The starting design is a 79-residue, four-helix minibinder, and its target is a helix-turn-helix protein from Eubacteriales.

Target: MNRNCSPSAIGRRIADLRREVGLTQGELAEKADISVVHLSNIELGKKAPGLSTLIRIAEALDVATDWILRANTHGTYAVANEKIGELLDDCTNDEMLSLLRILEEVKNAMRHN

Starting design: SPVNALVDFFARLFPDPPEATRAFREIARRLRRISSPAERRRYLIRAIGALLVRELRRRGVSPASIRRVRRAIRRELAA

Modelled complex:
Amino acid sequence: MNRNCSPSAIGRRIADLRREVGLTQGELAEKADISVVHLSNIELGKKAPGLSTLIRIAEALDVATDWILRANTHGTYAVANEKIGELLDDCTNDEMLSLLRILEEVKNAMRHN
Amino acid sequence: SPVNALVDFFARLFPDPPEATRAFREIARRLRRISSPAERRRYLIRAIGALLVRELRRRGVSPASIRRVRRAIRRELAA
Repeated sequence: MNRNCSPSAIGRRIADLRREVGLTQGELAEKADISVVHLSNIELGKKAPGLSTLIRIAEALDVATDWILRANTHGTYAVANEKIGELLDDCTNDEMLSLLRILEEVKNAMRHN
Repeated sequence: SPVNALVDFFARLFPDPPEATRAFREIARRLRRISSPAERRRYLIRAIGALLVRELRRRGVSPASIRRVRRAIRRELAA
């Protein structure tokens, strides 16, 4: 099983998530309590982050660590996400909005309300 | 991104990768063959909704919560 945890893959995912949240490298580095240079090297794939650094970054981005730490061996996420990604790529905006509204209700249902 | 969080949540609902992959592949294949936008949307909502309700039942989600989800599905089908 190929791991999706190479320094380049981890760094690219961190940069993508950071931009999606709307943070600069400086802002994320401050929230994660690491230097901007360290974060830049991680995002560019020049340095592999240690586990504690990954956890701090995941916490600063307010995401589950498994989004970043998909270094675990199972490819279930990659396979399922690939086909879900292909389906969503084919969706119109109206279709996507309908799915998102339904998924929000499913998420609420699983919170044991 | 709220969209990415919901997509990740969606992907994590289905623990059997070969079965999930087959289901999503079939839905995508069928969706491409439907030219009417209204028919496409209804098919997508119906197909994904069925998968979601089945998974909620398998996980033991309460009937009341499942009813709320089914109501949301019906609302989107009617829109």

Binder helix 1 lays L6, V7, F9, F10 and L13 against a largely hydrophobic surface that includes target I84, L88, L103, V106 and M110. Helix 2 runs past target K83 and L87, while helices 3 and 4 follow the target helix from E95 to M110. Binder R32, R40 and E76 form salt bridges with target D90, E95 and R101, respectively.

All structures and effects on binding here come from computation, not experiment. Each step edits the template, the best binder so far, and is judged against it.

## Step 1

With L6F+L13F+R59D+A72F introduced, predicted affinity falls sharply. In the template, L6 rests on target L100 and L103, L13 and R59 on target M110, and A72 on target E105. The variant cannot be placed reliably, so its new contacts are unknown and no single edit can be blamed.

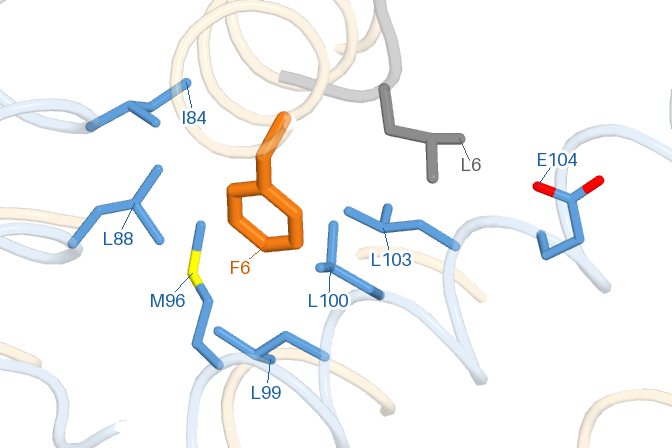
L6F, overlaid on the template's pose near target L100 and L103, with the old side chain gray, the new one orange and target residues blue. Here and below, any dashes link polar atoms that lie close in one sampled model; the text follows the consensus of the predictions, so the two can differ.

## Step 2

After S1N+F10N+A11F+S65Y, predicted affinity is much lower. In helix 1, F10 packs against target I84 and L103, whereas the small, polar N10 holds no contact, and neither does N1 or F11. Y65 in helix 4 adds target H112, and the binder shifts. Removing an aromatic ring from a hydrophobic patch is a plausible cause.

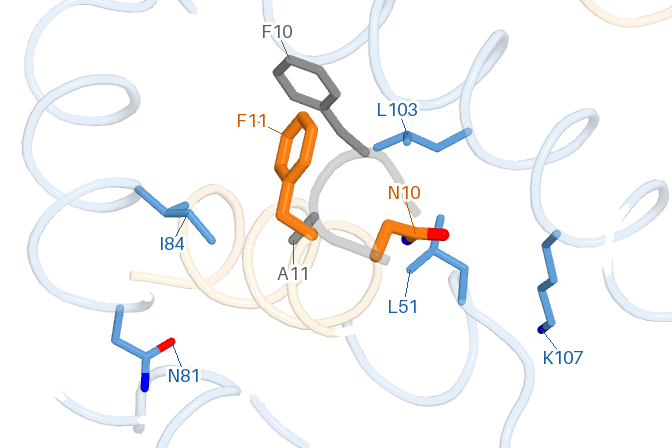
A11F and F10N near target N81, I84 and L103.

## Step 3

R12P+R59E+E76R is predicted to weaken binding greatly, and no dependable pose emerges. E76 in helix 4 hydrogen-bonds to target S98 and pairs with target R101, which an arginine would be expected to repel. R12 has no stable contact, but proline could disrupt helix 1. R59, the other residue replaced, lies against target M110.

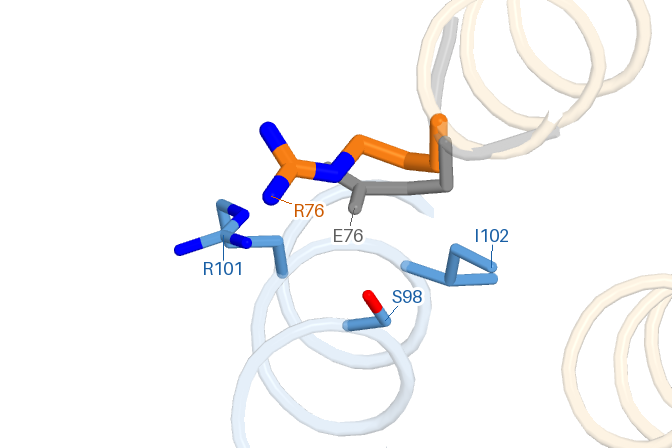
E76R, overlaid on the template's pose beside target S98, R101 and I102.

## Step 4

With F9Y+A11D+F24I+V69I in place, modelled affinity drops steeply. F9 spans target V106, K107 and M110, but Y9 keeps only K107, perhaps because its hydroxyl suits that greasy surface poorly. In helix 2, I24 trades target I84 and L87 for K83. D11 meets target A80, and I69 swaps target E105 for A109. The whole pose moves, blurring the individual effects.

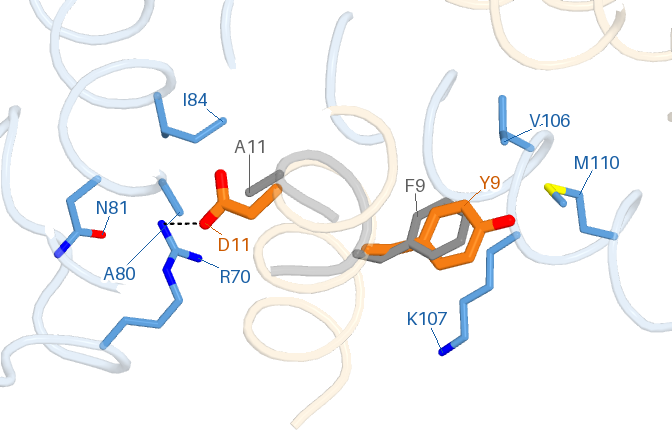
F9Y and A11D near target A80, V106, K107 and M110, with the old binder overlaid on the new pose.

## Step 5

After I48L+L52V+E76V, computed affinity is far lower. The helix 3 edits reshape side chains that cover target L99, L103 and V106, while valine cannot make the hydrogen bond or salt bridge of E76. Either could matter, but the variant's placement is too uncertain to tell.

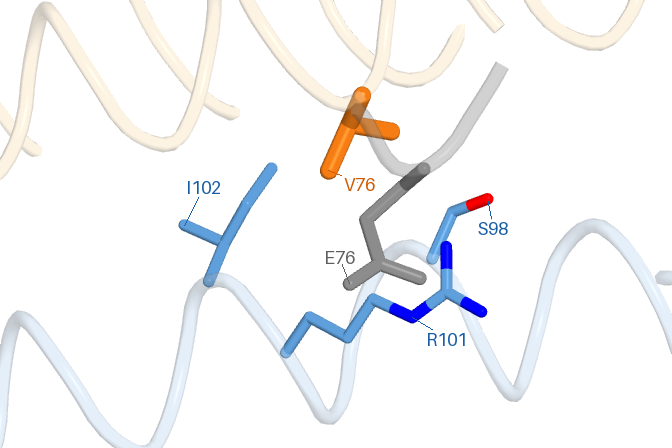
E76V beside target S98, R101 and I102.

## Step 6

V3M+V7A+F9W+V69K severely weakens predicted binding, again without a trustworthy pose. The edits lengthen V3, which grazes target M96 and L100, and trim V7, which rests on target L88. They also enlarge the ring at position 9 and put a charge where V69 meets target E105 and V106. Disturbed hydrophobic packing is a reasonable guess.

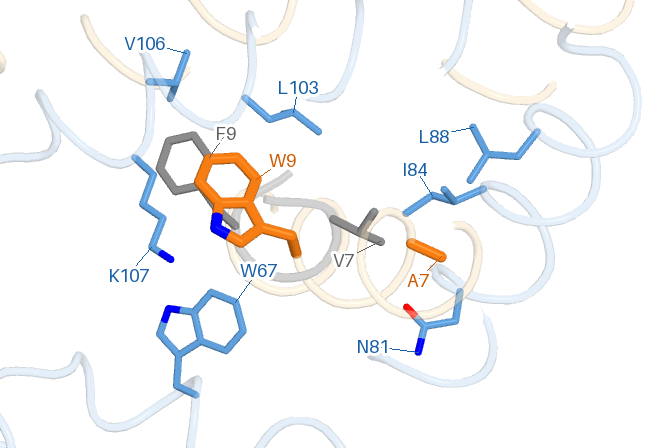
F9W and V7A near target L88, L103, V106 and K107.

## Step 7

With D8V+R41L+I45M introduced, predicted affinity falls. R41 in helix 3 packs on target E95 and hydrogen-bonds to target S98, but L41 only brushes them. M45 adds target L99, and V8 skims target W67 and N81. Although R41 sits near the like-charged target R101, its polar contact may be worth more than the added nonpolar surface.

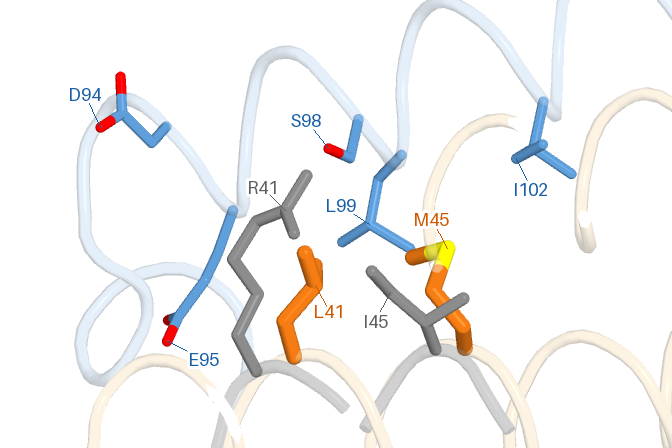
I45M and R41L near target E95, S98 and L99.

## Step 8

After A11L+L13F+A72R, predicted affinity is higher. A11 scarcely reaches the target, whereas L11 packs against target Y77, A80, N81 and I84. F13 adds target V106 to M110. R72 stretches over target R101, I102 and E105, despite sharing the charge of R101.

Filling underused space probably outweighs the loss of the salt bridge from binder R32 to target D90. L13F also appears in step 1, which shows how little a combined result says about one edit. All three edits enter the template.

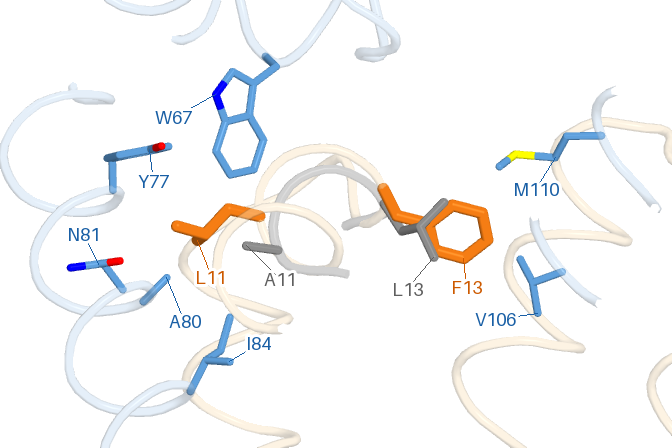
A11L and L13F near target Y77, A80, N81, I84, V106 and M110, with the old binder overlaid on the new pose.

## Step 9

L6F+F10Q+R12Q+P17K is predicted to weaken binding sharply. F6 keeps target L103 and gains I84 but gives up L88, M96 and L100. Q10 loses target L88, K17 loses the proline's contacts with target W67, T76 and Y77, and Q12 stays unengaged. The pose shifts and binder L11 leaves target N81 and I84, suggesting that helix 1 no longer seats well.

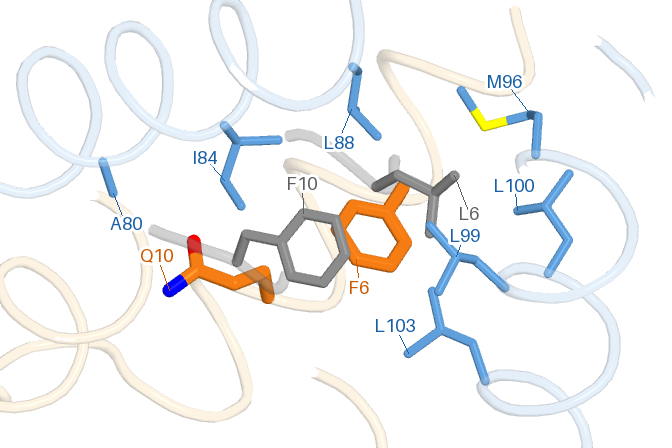
L6F and F10Q near target I84, L88, M96, L100 and L103.

## Step 10

With P2I+A28L+L56T+S65L introduced, computed affinity falls a long way. I2 packs on target M96 and L97, L28 on target L87, and L65 on target A109, H112 and N113. In helix 3, however, T56 loosens the leucine's hold on target V106. That loss may contribute, but the contacts, mostly gains, do not explain so large a drop.

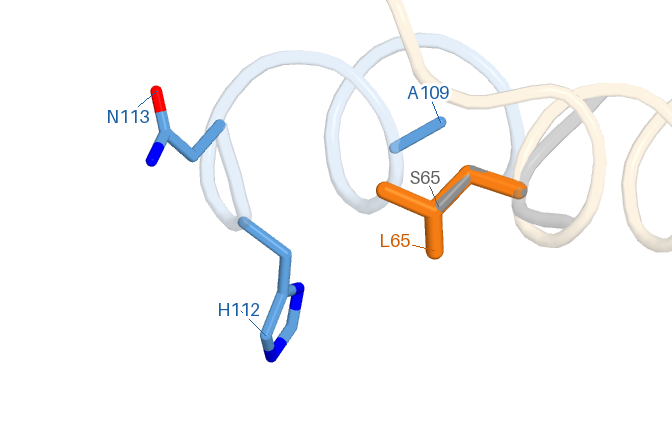
S65L beside target A109, H112 and N113, with the old binder overlaid on the new pose.

## Step 11

After A28G+R40S+L44Q+E76D, modelled affinity is much lower. In helix 3, S40 loses both the hydrogen bond to the backbone of target D90 and the salt bridge to target E95, and Q44 makes only glancing contacts. D76 keeps its polar partners but no longer packs on target R101 and I102. G28 may also destabilize helix 2. The losses could well be cumulative.

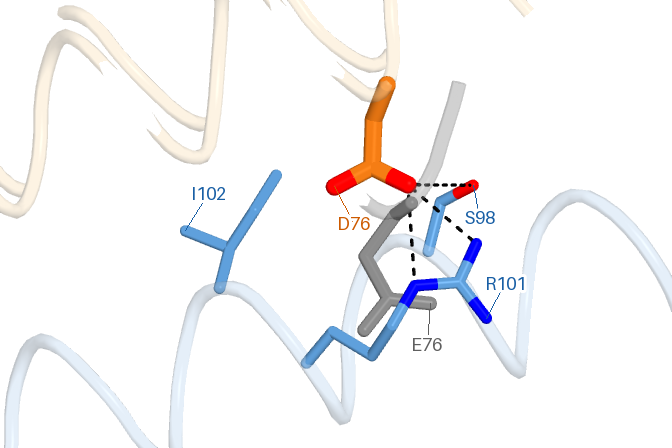
E76D beside target S98, R101 and I102.

## Step 12

R12E+R40K+R72E leaves predicted binding essentially unchanged, so the template stays. E12 remains unengaged, and K40 gives up the arginine's bonds to target D90 and E95. E72 packs where R72 does, exchanging a like charge at target R101 for one at target E105. With both signs nearby, reach may matter more than charge here. The bonds of R40 appear dispensable, unless another edit compensates.

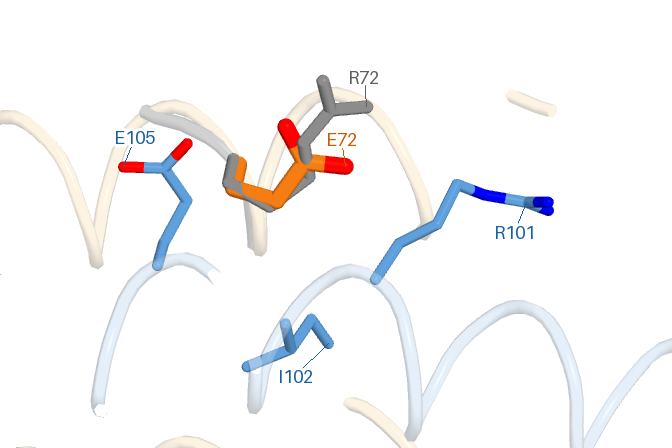
R72E beside target R101, I102 and E105.

## Step 13

With V3Q+V7H+T21A+R25D introduced, predicted affinity rises. V3 only grazes the target, but Q3 packs on target L88 and M96 and hydrogen-bonds to target D89. H7 retains the valine's packing, adds target L88, and hydrogen-bonds to target N81, including its backbone.

In helix 2, D25 turns a like-charge encounter with target K83 into a salt bridge, though target E86 is close. A21 loses a hydrogen bond to the backbone of target A80 but packs on V79 and A80. Better polar matching around the hydrophobic surface probably explains the gain, and all four edits are carried forward.

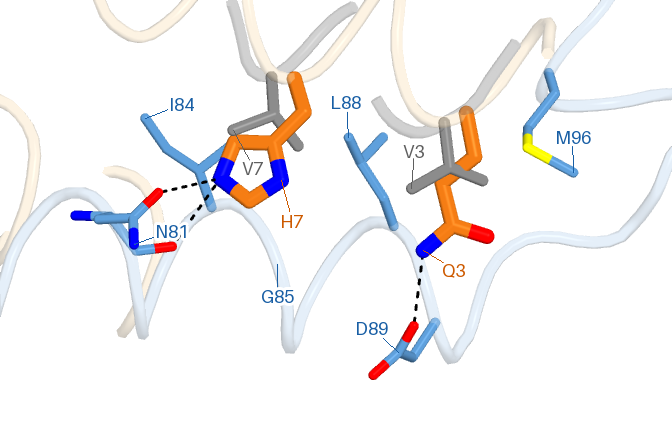
V7H and V3Q near target N81, L88, D89 and M96, with the old binder overlaid on the new pose.

## Step 14

After L6F+S65W+R72K, predicted affinity is far lower. F6 exchanges target M96 for L103, W65 adds target N108 and H112, and K72 reproduces the arginine's contacts. Meanwhile binder F10 loses target L88, and binder V61 loses target A109. The new rings may displace their neighbours, though neither is tested alone.

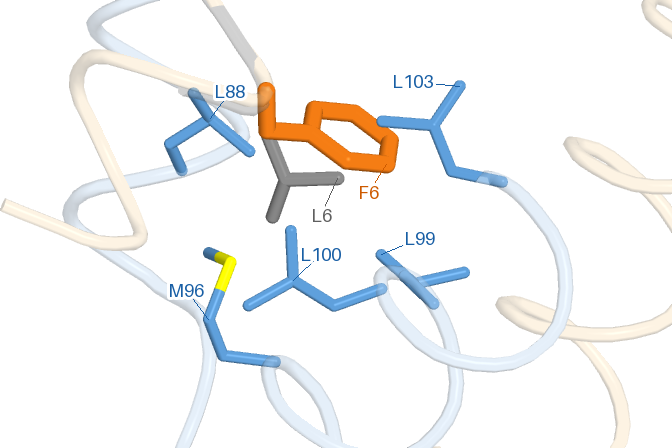
L6F among target L88, M96, L99, L100 and L103, with the old binder overlaid on the new pose.

## Step 15

L31F+R40N+L44N+R72K weakens modelled binding. L44 packs against target L87, C91, E95 and L99, whereas N44 offers just a hydrogen bond to E95. N40 loses the arginine's polar bonds, F31 reaches target D90, and K72 keeps the existing contacts. Since step 12 tolerates losing the R40 bonds, lost packing at position 44 is the likelier cause.

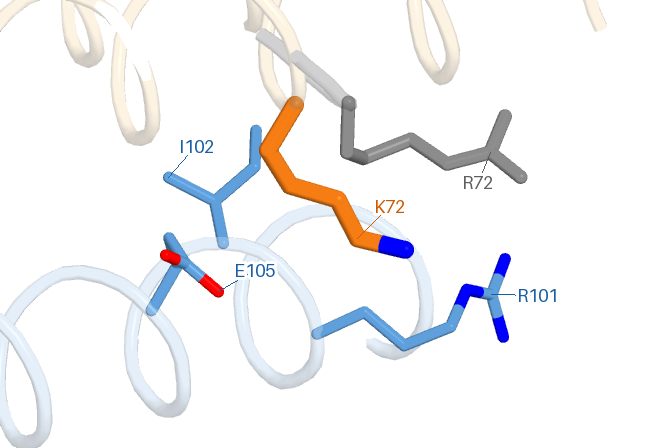
R72K beside target R101, I102 and E105.

## Step 16

With F9L+L11D+P17E+V61L in place, predicted affinity falls. L9 holds target L103 but loses V106, K107 and M110. D11 replaces broad packing with a hydrogen bond to target N81, and E17 leaves target T76. L61, in a loop, adds target M110 and N113, apparently too little to offset the thinner packing along helix 1.

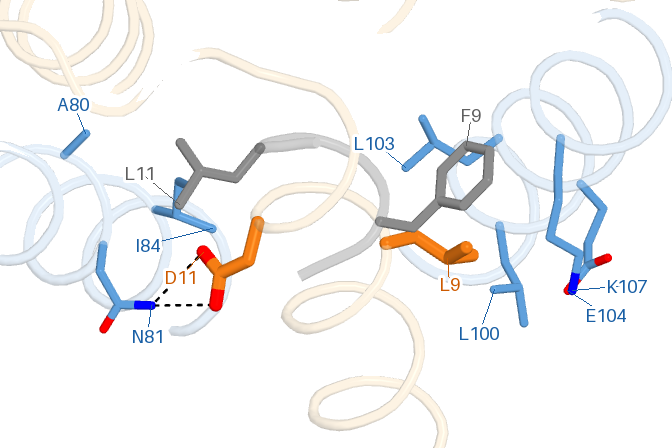
F9L and L11D near target N81, I84, L103 and K107.

## What the target wants

The best design is the step 13 template, which carries V3Q+V7H+A11L+L13F+T21A+R25D+A72R and has a confidently predicted interface.

Final design: SPQNALHDFFLRFFPDPPEAARAFDEIARRLRRISSPAERRRYLIRAIGALLVRELRRRGVSPASIRRVRRRIRRELAA

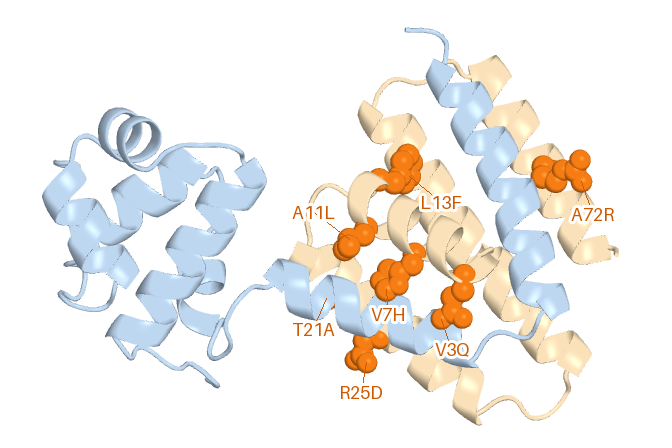
The final complex, with the target pale blue, the binder pale orange and side chains that differ from the start as orange spheres.

Because edits always come in groups, these preferences are inferences. The predictions favor a hydrophobic face on binder helix 1, with leucine at 6 and 11 and phenylalanine at 9, 10 and 13, covering the target from Y77 to L88 and from M96 to M110. Binder F24, L44, I48, L52 and L56 extend that cover over target L87, L99 and V106.

Around it, they favor polar side chains with matching partners: binder Q3 for target D89, H7 for target N81, D25 for target K83, and R41 and E76 for target S98, with E76 also pairing with target R101. Position 72 appears to suit a long side chain of either charge.

The predictions argue against polar replacements at binder positions 10 and 44, aspartate at 11, phenylalanine at 6, bulky residues at 65, and the substitutions tried for F9 and E76. Every variant carrying one of these is predicted to bind more weakly, even when it makes new contacts.